# Tracing substitutions in a minibinder against a Bacillales IrrE-like protein

The target was an IrrE N-terminal-like domain-containing protein from Bacillales, possibly just one domain of it.

Target sequence: MTFVYTHLEDYIRDLYTSIGVTKPEQLDPRIIAPKLGFTVVYLPFDSVSYDNIIYIDSRLPEEEQWQEFCHELGHAISHSGNQAKTHILFREYQEWKANNFAFQACVPTFMLNQIQLPINEERAIDKIQLLFNVDYDFAKKRLNHYLNNHFFDGYNLPERSNYIGLR

Starting binder, 84 residues: SALDEVVAVLYRVREMTAEELKESLIEILSKYSVETRIFMSKFLIKVAEKGHPEQSEEDKRTKAKILSVAKELDKKYEKEYAAQ

A model of the two together, with the target as the first chain:
Amino acid sequence: MTFVYTHLEDYIRDLYTSIGVTKPEQLDPRIIAPKLGFTVVYLPFDSVSYDNIIYIDSRLPEEEQWQEFCHELGHAISHSGNQAKTHILFREYQEWKANNFAFQACVPTFMLNQIQLPINEERAIDKIQLLFNVDYDFAKKRLNHYLNNHFFDGYNLPERSNYIGLR
Amino acid sequence: SALDEVVAVLYRVREMTAEELKESLIEILSKYSVETRIFMSKFLIKVAEKGHPEQSEEDKRTKAKILSVAKELDKKYEKEYAAQ
């Protein structure tokens, strides 16, 4: 049985593969942004996207800059209108969408599927942090989400069990 | 490019007065089309409006300076565009 992706996981896989991004070491804003038609800049202010410009808060550690980039990319791709909307419920929805996008885009499922994760949770988190350049809290949440969606949700995901259980 | 030059100014903005910021941006943007000037003034408004509750008082003052200047320039350039 082949692995079944969600719509967002399919979108992320197709997005990255369309620009030749297939390995974790290619997850770099300076590689990704221009290939998607965006200009990335670094400024010592809170990250934001505007039109085709994505700027990232240069004060942040590199892992947080990567997470902020994916968040702002989510806004830039899914929204062509004004991001400074005054309606609070619409803004909260847009932020939820961008956070959900970043959660998948920072640590793509199709890349996770190709690596062996240690059975020990802390070692698996460490490996995700190393490979995908994300902070501990992000890696922990992503690992739990990944296991819940593909380990506990499936009746049996033989390809998943083989990767996880081979420890 | 206009973006590169504006970004360079923003790295020095904390050391500039509002008038110095305005004069620097006008000089830089005078080399570009009115459409580009409007684009850059709206980008600066976007930068200045983004914030969070825990940002420092210095960040707030800096963003207020940027916002004041950017809104003034946006109004100026929109008027110039409308007059073409």

The binder lay across the target's strands and neighbouring loops. Its helix 1 covered target V41, Y42, L43 and P44, while helix 3 leaned against target V48, Y50, I53 and Y55. Helix 4 met target F45 and formed salt bridges with target D46 and R59, and the loop before it also reached target D46.

Every structure and outcome here was computed, and none was confirmed by experiment. Each trial modified the running best and was compared with it.

## Trial 1: L10→V and E49→I

Binder L10, in helix 1, rested against target L43, while binder E49, in helix 3, had no lasting contact. The pair was predicted to impair binding severely. No reliable placement emerged. Valine may have been too short to reach target L43, but either substitution could have been responsible.

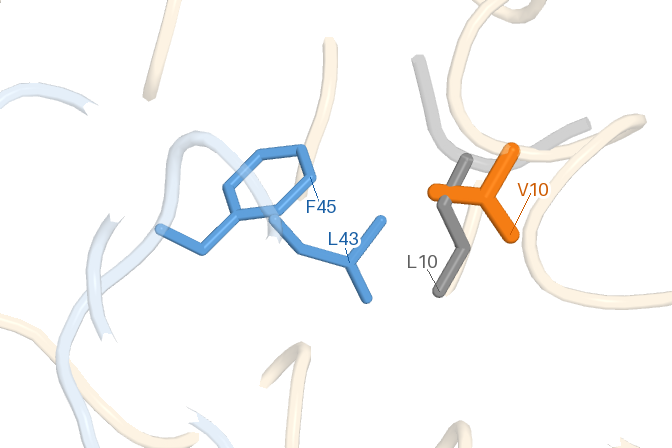
Binder L10→V near target L43 and F45, with the old side chain gray, the new one orange and target residues blue. These views use one predicted model apiece and draw its polar contacts as dashes; the text follows the consensus of the predictions, so the two can differ.

## Trial 2: K75→A

Binder K75, in helix 4, made no regular contact with the target. Replacing it left predicted binding about the same. Alanine was equally uninvolved, and although a few contacts dropped out elsewhere, the position seemed to matter little. The starting design remained the running best.

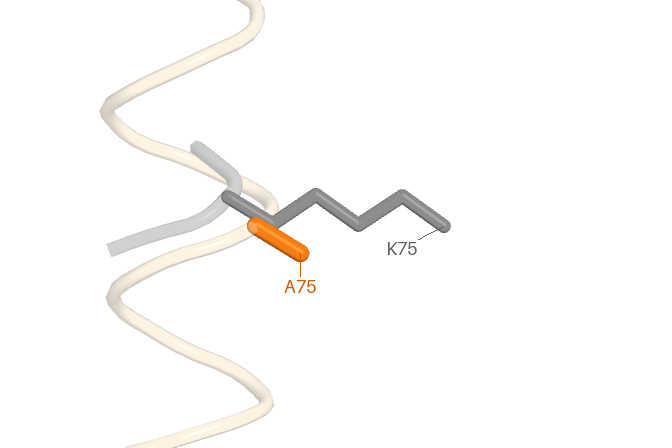
Binder K75→A, with no target residue close enough to draw.

## Trial 3: L10→Y

Here the binder leucine facing target L43 became tyrosine. The variant came out far behind in the prediction, without a dependable binding arrangement. A large ring with a hydroxyl probably fitted this hydrophobic spot poorly. Together with trial 1, this suggested a preference for leucine's size and shape.

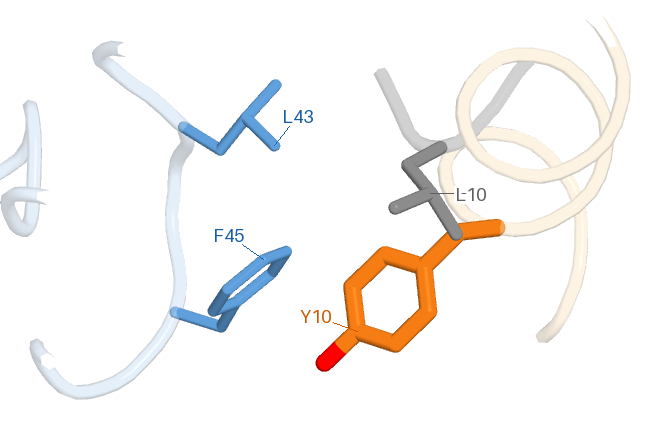
Binder L10→Y beside target L43 and F45.

## Trial 4: K46→A

Binder K46, in helix 3, lay along target V48 and Y50. Shortening it was predicted to impair binding. Alanine still met target Y50 but lost V48, and a new hydrogen bond from binder R14 to the target P44 backbone did not compensate. Lysine's hydrocarbon stem may have supplied useful packing in this design.

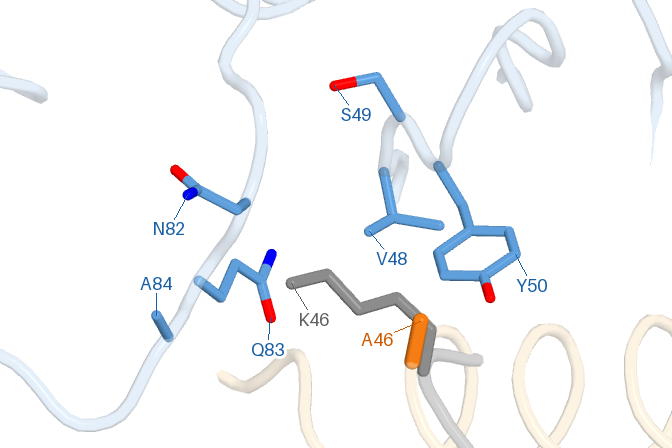
Binder K46→A near target V48, S49 and Y50.

## Trial 5: Y11→R and H52→K

Binder Y11, in helix 1, nestled against target Y42, L43 and P44, hydrogen bonding to the Y42 backbone and to S58. Binder H52, in the loop, hydrogen bonded to target D46. This combination fell behind in the prediction.

Arginine kept only the bond to target Y42, while lysine made a backbone hydrogen bond with target D46 and a salt bridge with target E68. Losing the aromatic packing may have outweighed the new charge pair.

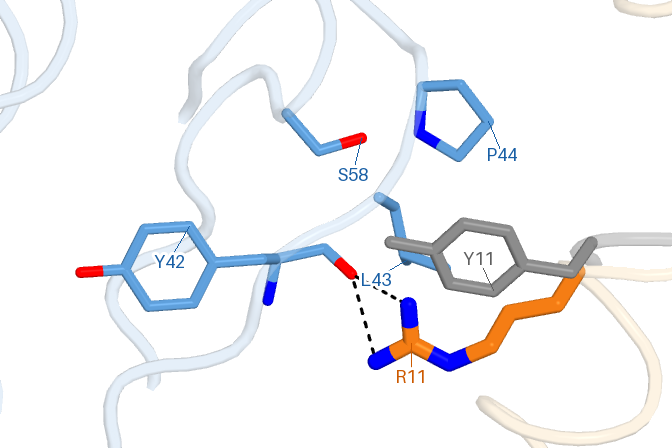
Binder Y11→R with target Y42, L43, P44 and S58.

## Trial 6: Q55→Y and K63→Y

Binder Q55, in the loop, only grazed target D46. Binder K63, in helix 4, formed a salt bridge with that aspartate and leaned on target F45. Predicted binding was greatly impaired, and the model could not settle on a complex. Losing the salt bridge or crowding the target loop with rings could explain this.

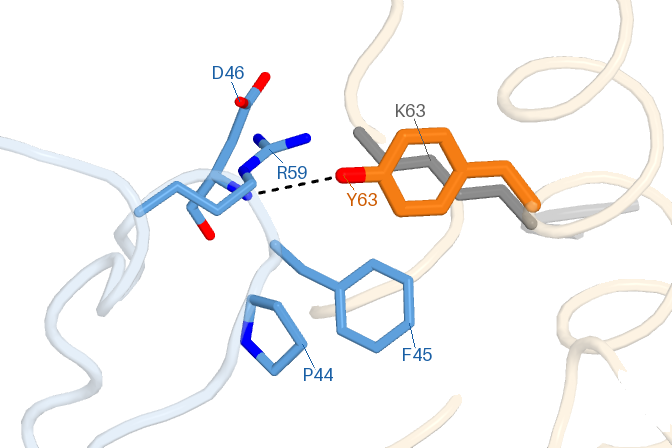
Binder K63→Y near target P44, F45, D46 and R59.

## Trial 7: F43→A and H52→N

Binder F43, in helix 3, touched target Y50, I53 and Y55, and binder H52 supplied a hydrogen bond to target D46. Together the substitutions were predicted to improve binding, and both entered the running best.

Alanine retained only target Y50, while asparagine kept the hydrogen bond and also fitted against target D46. Less bulk may have let helix 3 sit more comfortably, or the amide may have suited the aspartate better. The trial could not separate these possibilities.

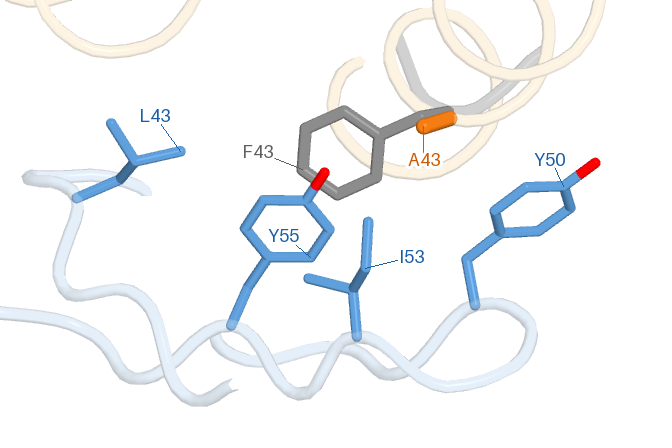
Binder F43→A facing target L43, Y50, I53 and Y55.

## Trial 8: K46→A

In the new running best, binder K46 still lay against target V48 and Y50. Alanine here came out far behind in the prediction, with no trustworthy docking. With binder position 43 already trimmed, helix 3 perhaps had too little packing left to spare.

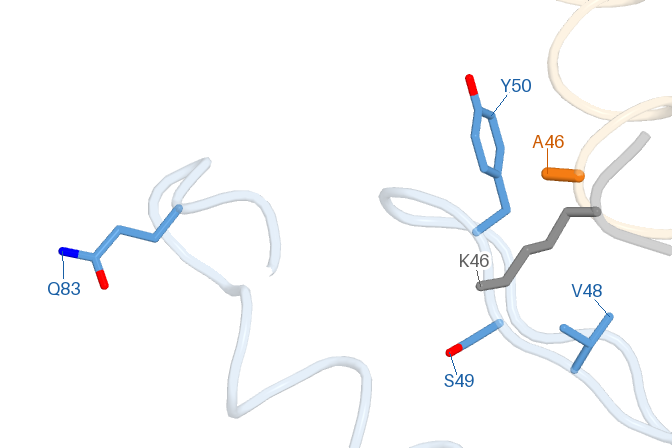
Binder K46→A beside target V48, S49, Y50 and Q83.

## Trial 9: A8→P

Binder A8, in helix 1, had no sustained contact with the target. Proline came out ahead in the prediction and was carried forward.

It made no contact either, but binder Y11 regained its hydrogen bond to target S58, while binder V7 lost target V41. Proline tends to bend helices, so it may have shifted these neighbours. The contacts alone did not establish the cause.

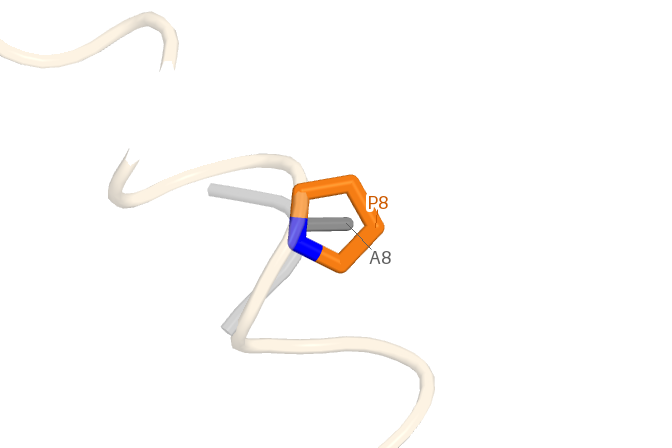
Binder A8→P, with no target residue near enough to show.

## Trial 10: V47→F and K63→I

Binder V47, in helix 3, sat against target F45 and Y55, while binder K63 touched target F45 and paired with D46. The prediction put this variant far behind and gave no credible placement. Phenylalanine may have overfilled the space between the target's rings, and isoleucine could not form a salt bridge.

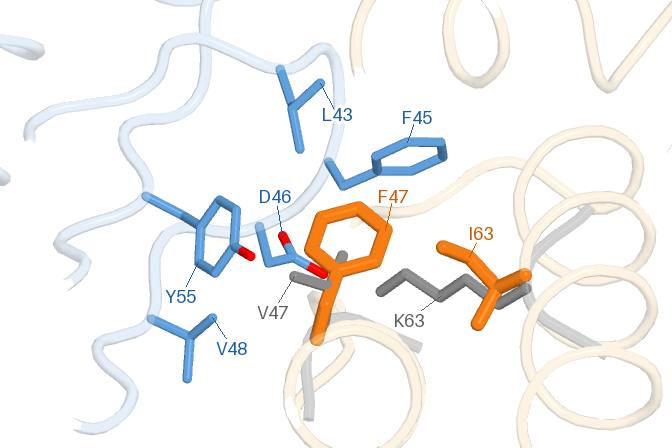
Binder V47→F and K63→I, laid onto the earlier design's pose, near target L43, F45, D46, V48 and Y55.

## Trial 11: Y11→W

Binder Y11 was touching target L43 and P44 and hydrogen bonding to target S58 and the Y42 backbone. Tryptophan was predicted to impair binding sharply.

It kept the backbone bond and contacted all these residues, but no longer hydrogen bonded to target S58. Binder V7 also moved from target L43 to V41, and binder K63 lost target F45. The larger ring may have disturbed the fit in this particular design.

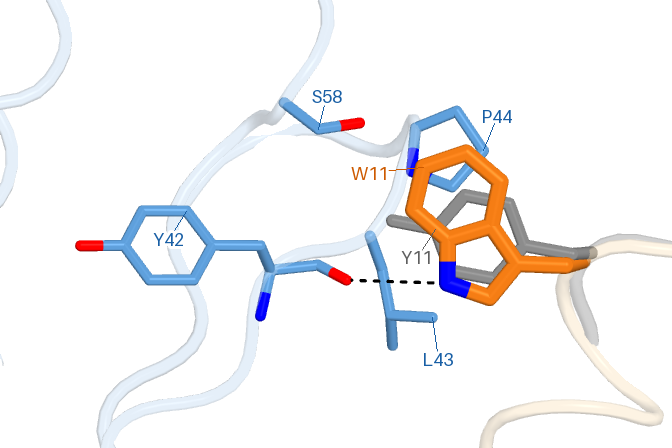
Binder Y11→W among target Y42, L43, P44 and S58.

## Trial 12: A43→V and K50→V

Binder A43 met target Y50, while binder K50, in the loop, touched target V48 and hydrogen bonded to the S47 backbone. The valines came out behind in the prediction.

Binder V43 added target Y55, and binder V50 touched target D46 and V48 but lost the hydrogen bond. Trading a polar bond for hydrocarbon beside an aspartate may have been costly, as may the added bulk in helix 3.

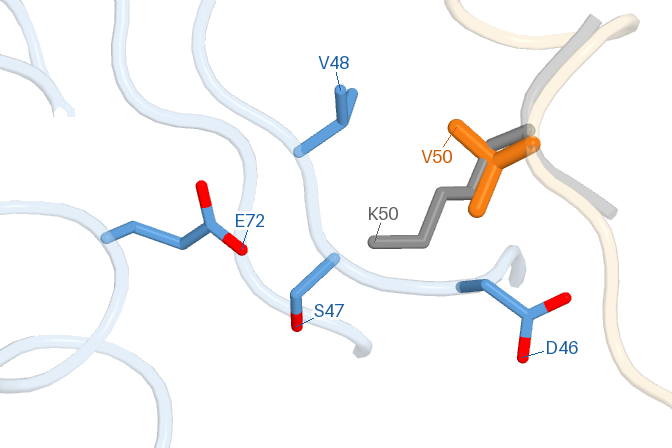
Binder K50→V near target D46, S47, V48 and E72.

## Trial 13: K46→A and D74→N

Binder K46 again bordered target V48 and Y50, and binder D74, in helix 4, had no persistent target contact. This pairing was predicted to improve binding and became the running best.

Alanine kept target Y50, and asparagine made no contact. Binder V47 picked up target V48, perhaps replacing the lysine's packing, while binder K63 lost target F45. K46→A alone had fallen behind in earlier designs, so the reversal may have depended on D74→N, the proline now present, or both.

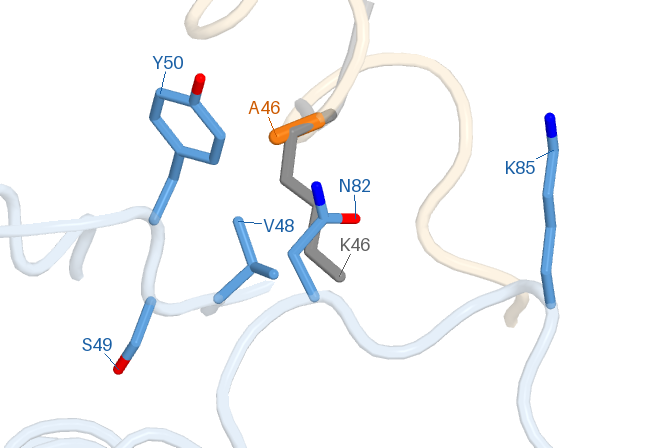
Binder K46→A with target V48, S49, Y50, N82 and K85.

## Trial 14: F39→R and A46→N

Binder F39, in helix 3, covered target Y50, D51 and I53, and binder A46 touched target Y50. A large loss of binding was predicted, with no convincing complex. Both substitutions put polar groups against a mostly hydrophobic patch, and any attraction between arginine and target D51 apparently did not make up for it.

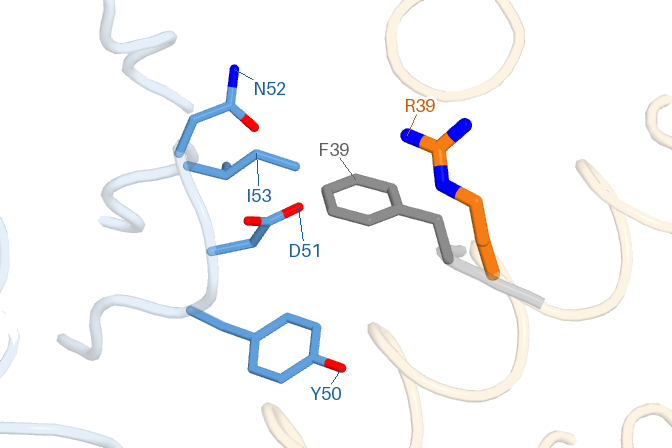
Binder F39→R facing target Y50, D51, N52 and I53.

## Trial 15: Y81→L

Binder Y81, near the end of helix 4, was not regularly touching the target. The variant came out roughly level in the prediction and was not kept. Leucine made no contact either, consistent with a position outside the interface.

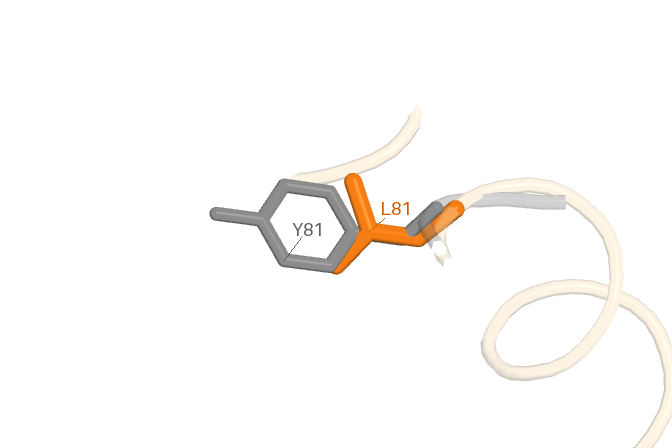
Binder Y81→L, with no target residue within drawing range.

## Trial 16: Y11→W and V13→A

Binder Y11 held its packing and hydrogen bonds around target Y42, L43, P44 and S58, while binder V13, also in helix 1, brushed target F45. Predicted binding was essentially unchanged, so the running best stayed.

Tryptophan made the same contacts as in trial 11, and alanine made none. This time binder L3 gained target T39 and binder K63 regained target F45. V13→A or the substitutions kept from trial 13 may have helped accommodate the larger ring.

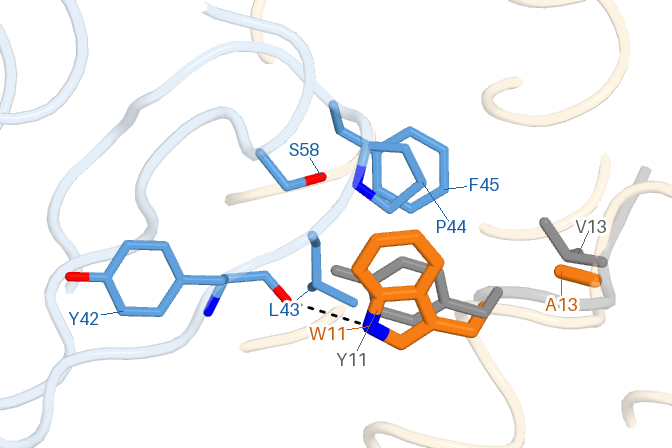
Binder Y11→W and V13→A near target Y42, L43, P44, F45 and S58.

## Trial 17: V13→N and D59→N

Binder V13 lay at the edge of target F45, and binder D59, in helix 4, formed a salt bridge with target R59. The pair landed far behind in the prediction, with its placement unresolved. Neutralizing the aspartate removed the arginine's charged partner, a plausible cause, though a polar residue at binder position 13 may also have hurt.

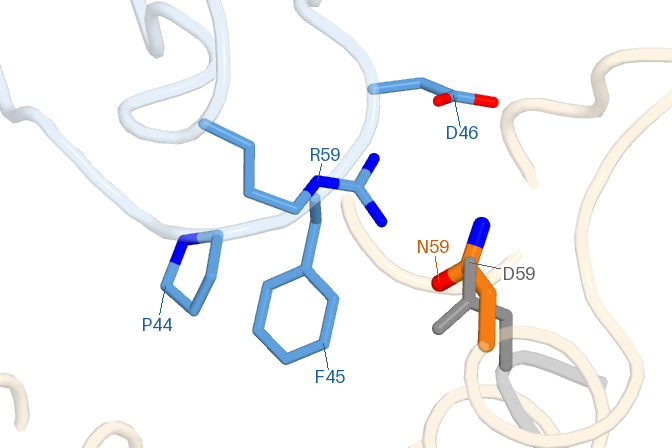
Binder D59→N near target P44, F45, D46 and R59.

## Trial 18: L3→V and Y11→F

Binder L3, in helix 1, rested on target V41 and I53, while binder Y11 combined ring packing with hydrogen bonds to target Y42 and S58. These substitutions were predicted to impair binding greatly.

Valine only skimmed leucine's partners. Phenylalanine kept the packing against target Y42, L43 and P44 but, lacking a hydroxyl, lost the hydrogen bonds. Binder V47 also lost target V48. Both substitutions probably loosened helix 1, in unknown proportions.

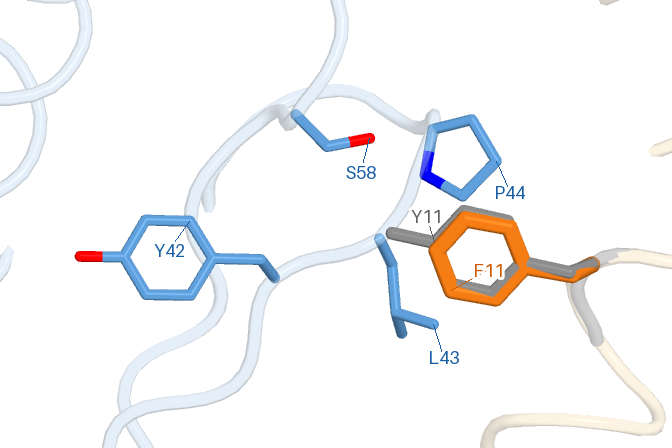
Binder Y11→F beside target Y42, L43, P44 and S58.

## The overall best design

The design from trial 13 was the overall best, carrying A8→P, F43→A, K46→A, H52→N and D74→N. It came out far ahead of the start in the prediction, with a confidently modelled interface.

Final sequence: SALDEVVPVLYRVREMTAEELKESLIEILSKYSVETRIFMSKALIAVAEKGNPEQSEEDKRTKAKILSVAKELNKKYEKEYAAQ

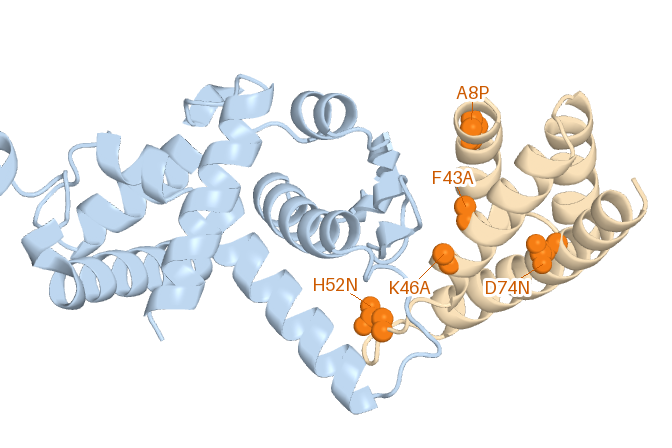
The whole final complex, with the target pale blue, the binder pale orange and side chains that differ from the start as orange spheres.

## What this target wants from a binder

Along helix 1, the predictions favored leucines at binder positions 3 and 10, covering target V41, I53 and L43. At position 11 they favored a ring that could also hydrogen bond, with tyrosine the most dependable and tryptophan tolerated only in one setting.

Against target Y50 and its neighbours, the favored helix 3 combined binder F39 with small hydrophobic residues at 43, 46 and 47. Alanine at 46 depended on its context. Around target F45, binder T62 and I66 supplied packing, though neither was varied. At the polar edge, the favored design had binder N52 and K63 facing target D46, and binder D59 paired with target R59.

The predictions argued against shortening the helix 1 leucines, enlarging binder L10 or V47, putting polar groups on target Y50, and giving up the salt bridges. Most of these warnings came from paired substitutions, so they apply more firmly to the combinations than to any single residue.